The target is a molecular chaperone from Eubacteriales.

Target sequence: MEDNRAEQIEALEVLTEFNDRLVHNMEIIVKELKGERLDDTDQFLKGIVDAVNWEIQVVNGTLDTLNDGKVRVDKAGFNTAIVALSDAIAAKDDARMAVEFENVIPVFQQLGEAAKEVTK

Starting nanobody, numbered sequentially along its chain: EVQLVESGGGLVQPGGSLTLSCAASGFTFSSYAMAWYRQAPGKKRELVAYIRIGGSTFYMDSVKGRFTISRDNAKNSVYLQMNSLRAEDTAVYYCAKAKEDLILVLEDAIDYWGQGTLVTVSS

Predicted structure:
Amino acid sequence: MEDNRAEQIEALEVLTEFNDRLVHNMEIIVKELKGERLDDTDQFLKGIVDAVNWEIQVVNGTLDTLNDGKVRVDKAGFNTAIVALSDAIAAKDDARMAVEFENVIPVFQQLGEAAKEVTK
Amino acid sequence: EVQLVESGGGLVQPGGSLTLSCAASGFTFSSYAMAWYRQAPGKKRELVAYIRIGGSTFYMDSVKGRFTISRDNAKNSVYLQMNSLRAEDTAVYYCAKAKEDLILVLEDAIDYWGQGTLVTVSS
């Protein structure tokens, strides 16, 4: 039963092309949520949520490759941060969302670095 | 007893359409997010589509624009309309119940799975 490592690598390569922009957009929306809302902030948030969801599914499908040889992604810590962000978004609480986006930024930066490392 | 019963799978030609249904029982259906997952032979189970309590949806890019998830709270049912089917859509499709109404979809938050219904796309 062959691992589909090659397919996992391809997904992680796509993630590496995308992840820096997602992190940058998270940094932008933190400022908007802290009192600088624009007319399109909710549309921007929806786009970020879709991108975060896509990266979550990549992690779910590639964890074996990400963590081959050593733990690069702490899945329990990743999940905890995602739940906190999800709850803040569902509550529509701008101050909470800003805090939880700030908390997940380093998590997603580390994910991007892990993906770059395993796809070299 | 939570039960999720999928139906509507079958053999279909490329370009065809199918509608999957999932009848739910044993819980207050309208209080939980629902999802469709699929598993092709030799592959990990993957999310296809997700629908929250309030009706907002998320689709994997591979199915976006071709598949539509919907729910009918009066019938305790979730549906997956699959259009423009391709050979790579061949899989067992699973109805899934989340234990939390998360906007960010974690497979770890799924607490019940159906038995699955097979969709085969081949000429």
């Amino acid at each position: 039963m062959e691992d589909n490592r090659a397919e996992q690598i391809e997904a992680l390569e796509v993630l590496t092309e995308f992840n820096d922009r997602l992190v940058h957009n998270m940094e932008i929306i933190v400022k908007e949520l802290k009192g600088e809302r624009l007319d399109d902030t909710d549309q921007f948030l929806k786009g970020i949520v879709d991108a975060v969801n896509w990266e979550i599914q990549v992690v779910n499908g590639t964890l074996d490759t990400l963590n081959d040889g050593k733990v690069r992604v702490d899945k329990a810590g990743f999940n905890t941060a995602i739940v906190a962000l999800s709850d803040a978004i569902a509550a529509k609480d701008d101050a909470r969302m800003a805090v939880e986006f700030e908390n997940v930024i380093p998590v997603f930066q580390q994910l991007g670095e892990a993906a770059k490392e395993v796809t070299k | 007893e939570v039960q999720l019963v999928e139906s509507g799978g079958g053999l279909v030609q490329p370009g065809g359409s199918l509608t999957l249904s999932c009848a739910a029982s044993g819980f207050t259906f309208s209080s939980y997010a629902m999802a469709w997952y699929r598993q092709a032979p030799g592959k990990k189970r993957e999310l296809v589509a997700y629908i929250r309590i309030g009706g907002s949806t998320f689709y994997m890019d591979s199915v976006k624009g071709r598949f539509t998830i919907s729910r009918d709270n009066a019938k305790n049912s979730v549906y997956l309309q699959m259009n423009s089917l391709r050979a790579e859509d061949t899989a067992v499709y699973y109805c899934a119940k989340a234990k939390e109404d998360l906007i960010l979809v974690l497979e770890d938050a799924i607490d019940y799975w159906g038995q699955g219904t097979l969709v085969t796309v081949s000429s």

All structures and binding effects described here come from computational prediction, not laboratory measurement.

Problem: Does p.Leu102Phe/p.Ile103Gly strengthen the nanobody's hold on the target?

Solution: No, predicted binding gets much weaker, and no reliable pose emerges. In CDR3, Ile103 had touched target Ile89 and made backbone hydrogen bonds to Asn53 and Ser86. Glycine may leave this stretch too flexible, though Phe102 could also contribute.

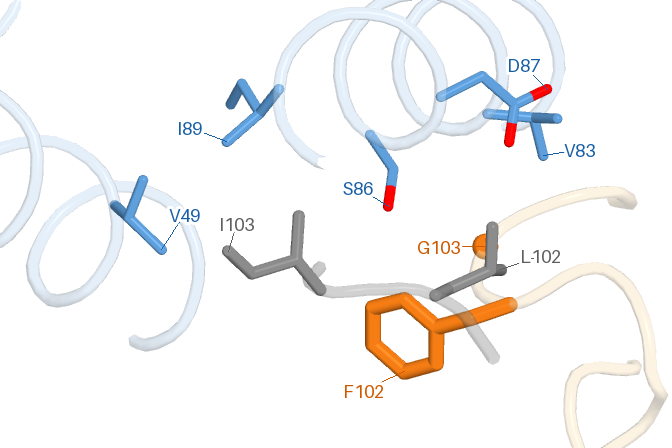
p.Leu102Phe/p.Ile103Gly overlaid on the earlier pose near target Ser86 and Ile89, with old side chains gray, new ones orange and target residues blue. Dashes in these pictures mark polar contacts in a single prediction; the discussion ignores those that don't recur across predictions.

Problem: What is the expected binding outcome of p.Arg52Phe/p.Leu102Ile/p.Leu104Phe?

Solution: Probably unchanged binding, so the parent sequence stays. In CDR3, Phe104 keeps leucine's contacts with target Val52, Ile82, Leu85 and Ser86 and adds Val49, Ile56 and Ile89, but loses the backbone hydrogen bond to Ser86. These changes may offset each other. Binder Phe52 and Ile102 make no lasting contact.

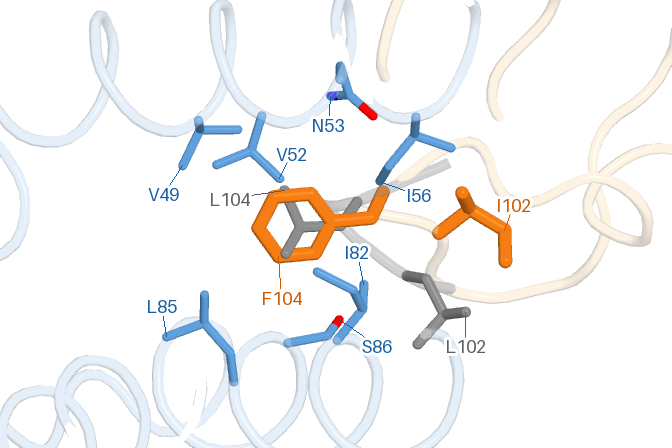
p.Leu102Ile/p.Leu104Phe with target Val49, Val52, Ile82 and Leu85.

Problem: Would dropping p.Gly54Asp from the panel mean missing a better binder?

Solution: Yes, it is predicted to bind far better and becomes the parent sequence. Neither residue at this CDR2 position steadily touches the target, so contacts do not explain the gain.

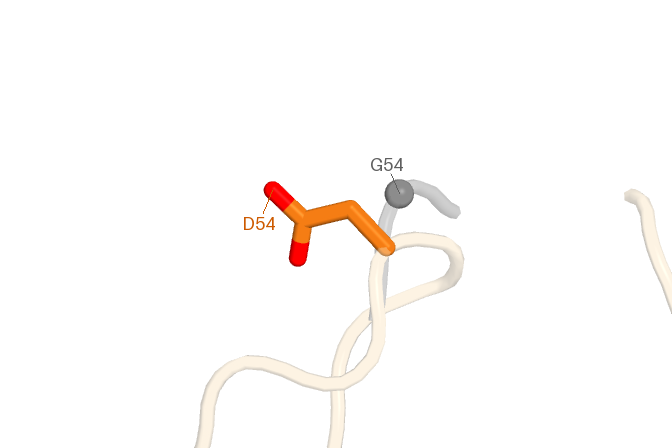
p.Gly54Asp, with no target residue close enough to draw.

Problem: What does p.Ala98Gly/p.Val105Ile do to the interaction?

Solution: It tightens the modelled interaction, and both CDR3 mutations are kept. Ile105 retains the backbone hydrogen bonds to target Asn53 and Gln57, and its larger side chain now rests against Asn53. That may help, although Gly98, which makes no steady contact, could act through loop shape.

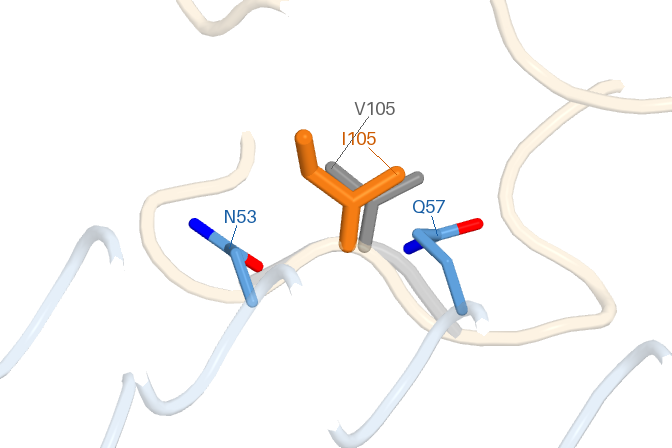
p.Val105Ile beside target Asn53 and Gln57.

Problem: Suppose someone swaps in p.Leu104Asn/p.Glu107Leu. Is that an upgrade?

Solution: No, a steep predicted downgrade, without a dependable pose. Polar asparagine probably suits the hydrophobic patch of target Val52, Ile82 and Leu85 poorly. The variant also removes the CDR3 glutamate that forms a salt bridge with target Lys75.

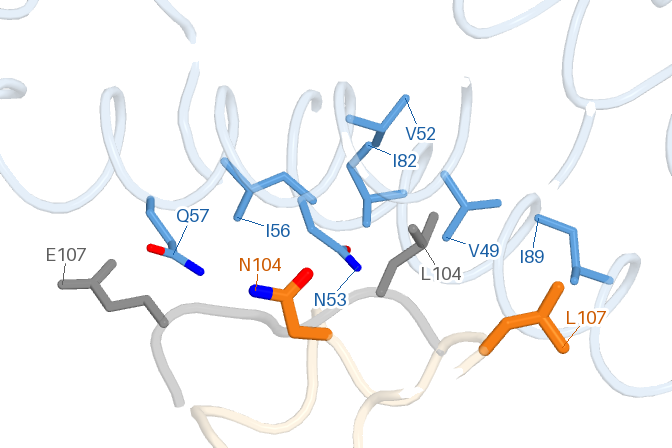
p.Leu104Asn/p.Glu107Leu with target Val52, Ile56 and Ile82.

Problem: Should I expect p.Leu106Tyr to leave binding intact, or change it?

Solution: Expect a large change for the worse. The bulky ring shifts this CDR3 position from target Asn79 and Ile82 to Ile82 and Val83. Binder Lys44 and Glu107 lose their packing against target Gly61 and Asn60, respectively, suggesting a wider disturbance of the fit.

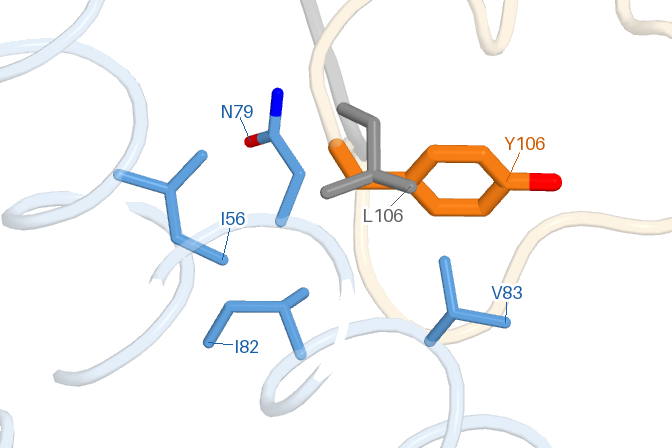
p.Leu106Tyr near target Asn79, Ile82 and Val83.

Problem: Does p.Ile105His/p.Glu107Leu give the binder a firmer grip?

Solution: No, computed binding is much weaker. His105 still hydrogen-bonds to target Asn53 and Gln57, and Leu107 reaches target Val59, Lys75 and Phe78. However, the pose shifts, and the framework and CDR2 lose packing against target Glu7, Gly61 and Asp50, which may outweigh the local gains.

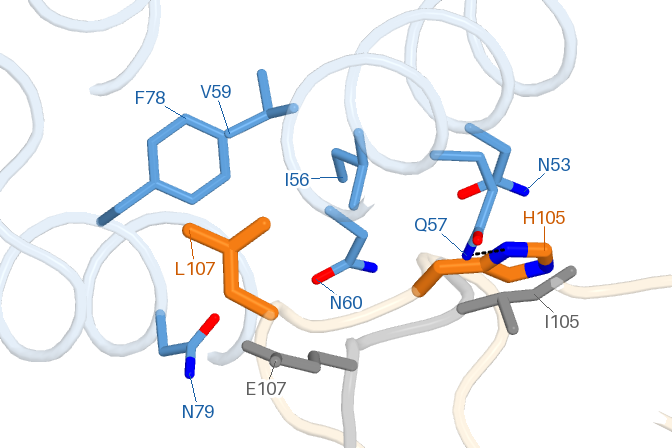
p.Ile105His/p.Glu107Leu with target Asn53, Gln57, Val59 and Phe78.

Problem: What binding outcome is expected from p.Phe58Val/p.Leu106Arg?

Solution: Probably diminished binding, in a different pose. In CDR2, Phe58 had lain against target Asp50, Asn53 and Trp54, whereas Val58 meets target Gln43 and Lys46. Arg106 forms salt bridges with target Glu32 and Asp40, which apparently cannot make up for the original fit.

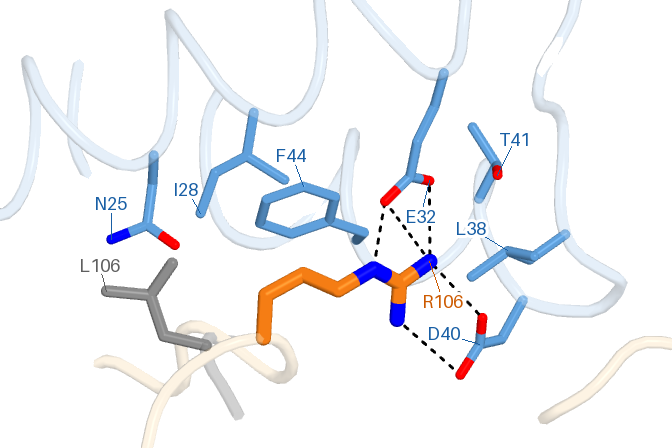
p.Leu106Arg near target Glu32 and Asp40, with the old binder overlaid on the new pose.

Problem: If I leave out p.Ile103Leu/p.Leu104Tyr, do I miss a better binder?

Solution: No, predicted binding declines sharply, and the binder cannot be placed with confidence. Ile103 had fitted against target Val49, Ile89 and Ala90. Altered branching there, or a tyrosine hydroxyl in the neighbouring hydrophobic patch, could be responsible.

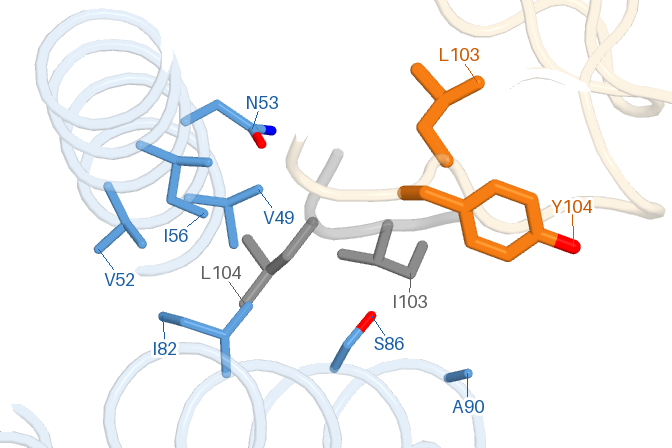
p.Ile103Leu/p.Leu104Tyr overlaid on the earlier pose near target Val49, Val52 and Ala90.

Problem: How does p.Arg52Ser/p.Phe58His/p.Glu107Pro affect the interaction?

Solution: It greatly loosens the modelled interaction, leaving the pose uncertain. Histidine offers target Trp54 a smaller, more polar ring, while proline cannot pair with target Lys75 and may distort CDR3. Binder Arg52 had only grazed target Asn53. The individual effects cannot be separated.

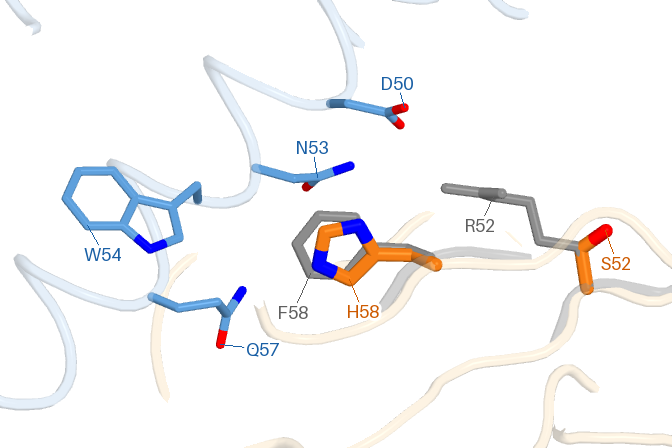
p.Arg52Ser/p.Phe58His overlaid on the earlier pose near target Asp50, Asn53 and Trp54.

Problem: Would swapping in p.Leu104Glu/p.Glu107Ser be an upgrade?

Solution: No, a major predicted downgrade, with no trustworthy pose. Burying a charge against target Val52 and Ile82 is probably costly, and serine cannot preserve the salt bridge to target Lys75.

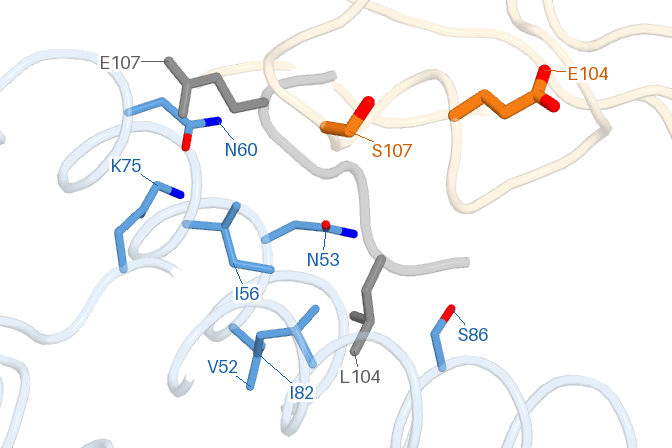
p.Leu104Glu/p.Glu107Ser with target Val52, Lys75 and Ile82.

Problem: Should I expect p.Arg52Thr/p.Leu106Lys/p.Glu107Leu to preserve binding, or change it?

Solution: Expect a change for the better, and this variant becomes the parent sequence. Leu107 nestles against target Val59, Asn60, Lys75 and Phe78, with a backbone hydrogen bond to Asn79. Binder Asp108 takes over the salt bridge to target Lys75, so the loop seems to gain hydrophobic contact while keeping a charge pair. Lys106 touches target Asn79 but gives up Ile82, and binder Thr52 makes no steady contact.

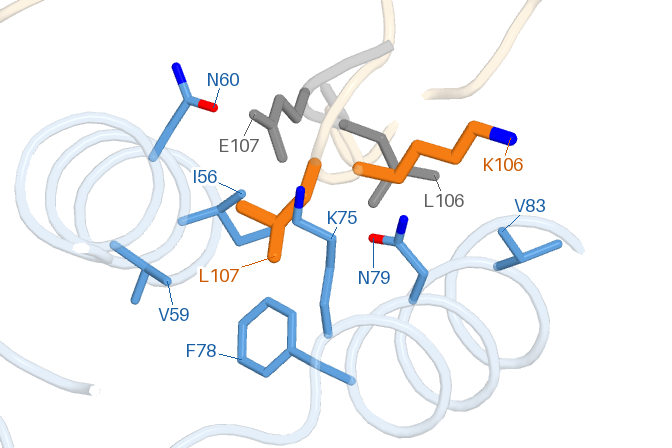
p.Leu106Lys/p.Glu107Leu with target Val59, Lys75, Phe78 and Asn79.

Problem: Does p.Phe58Asp/p.Leu107Ile strengthen the hold on the target?

Solution: No, predicted binding is far weaker, and no convincing pose is found. Asp58 replaces an aromatic ring with a charge that may repel target Asp50. Isoleucine, branching closer to the backbone, may also fit less well against target Phe78.

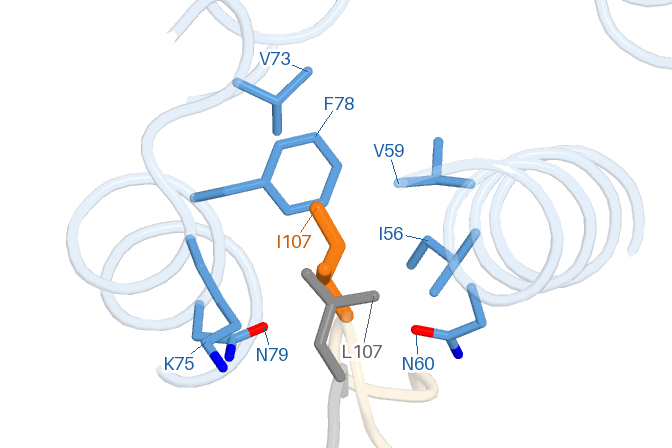
p.Leu107Ile near target Val59, Lys75 and Phe78.

Problem: What is the expected outcome of p.Thr57Tyr/p.Leu104Tyr?

Solution: Probably greatly diminished binding, with the binder docked differently. Tyr104 moves to target Val59, Leu63, Val73, Lys75 and Phe78, and CDR2 position 57 switches its backbone hydrogen bond from target Lys46 to Lys75. Tyrosine may be a poor match for the site Leu104 occupied, though neither mutation is tested alone.

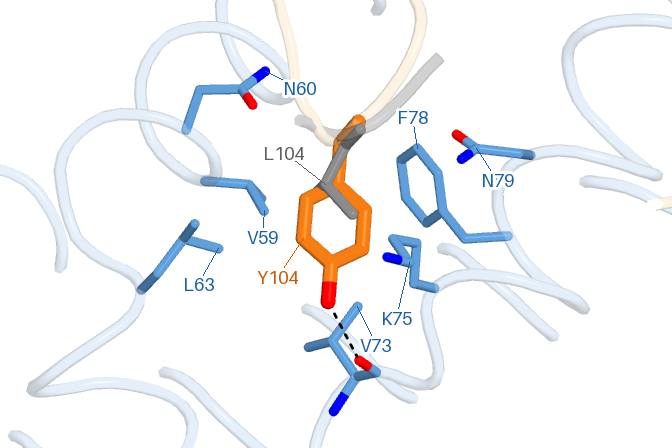
p.Leu104Tyr near target Val59, Val73 and Phe78, with the old binder overlaid on the new pose.

Problem: Would skipping p.Lys106Leu/p.Leu107Glu mean missing a better binder?

Solution: No, computed binding falls steeply. Leu106 regains target Ile82, but Glu107 touches only target Asn60, and binder Asp108 loses its salt bridge to target Lys75. Because binder Thr52 remains, this reversal suggests that Lys106 and Leu107, taken together, underlie the earlier gain.

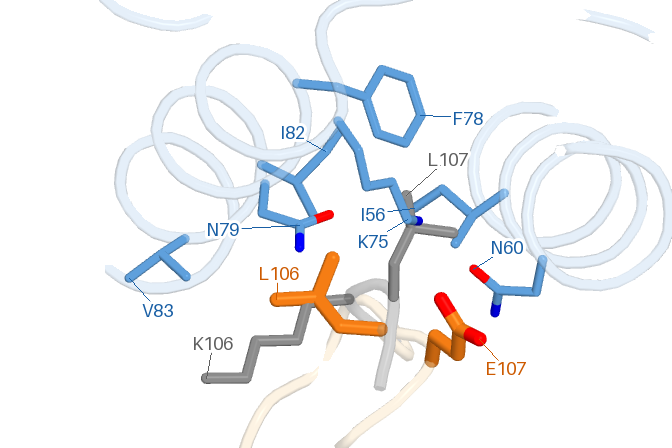
p.Lys106Leu/p.Leu107Glu with target Asn60, Lys75 and Ile82.

The best design carries p.Arg52Thr/p.Gly54Asp/p.Ala98Gly/p.Val105Ile/p.Leu106Lys/p.Glu107Leu and is predicted to bind far better than the starting nanobody, with a confidently modelled interface.

Final sequence: EVQLVESGGGLVQPGGSLTLSCAASGFTFSSYAMAWYRQAPGKKRELVAYITIDGSTFYMDSVKGRFTISRDNAKNSVYLQMNSLRAEDTAVYYCAKGKEDLILIKLDAIDYWGQGTLVTVSS

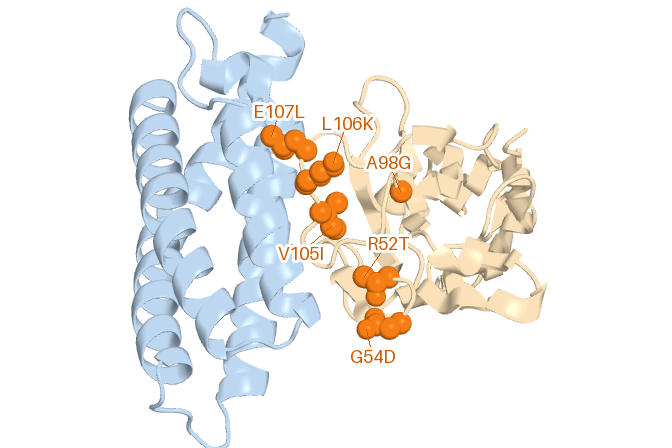
The final complex, with the target pale blue, the binder pale orange and mutated side chains as orange spheres.

The predictions favor a largely hydrophobic CDR3 lying against the target's helices, with backbone hydrogen bonds to target Asn53, Asn79 and Ser86. On the binder, that means isoleucine at 103 and 105, and leucine or perhaps phenylalanine at 104. Lys106 with Leu107 is preferred, the leucine covering target Val59 and Phe78 while binder Asp108 pairs with target Lys75. In CDR2, they favor aromatic Phe58 and, for reasons the contacts leave open, Asp54.

They argue against tyrosine at binder position 106. Variants with glycine or leucine at 103, asparagine, glutamate or tyrosine at 104, histidine at 105, or a replacement for Phe58 also fare poorly, although each carries other mutations that may share the blame.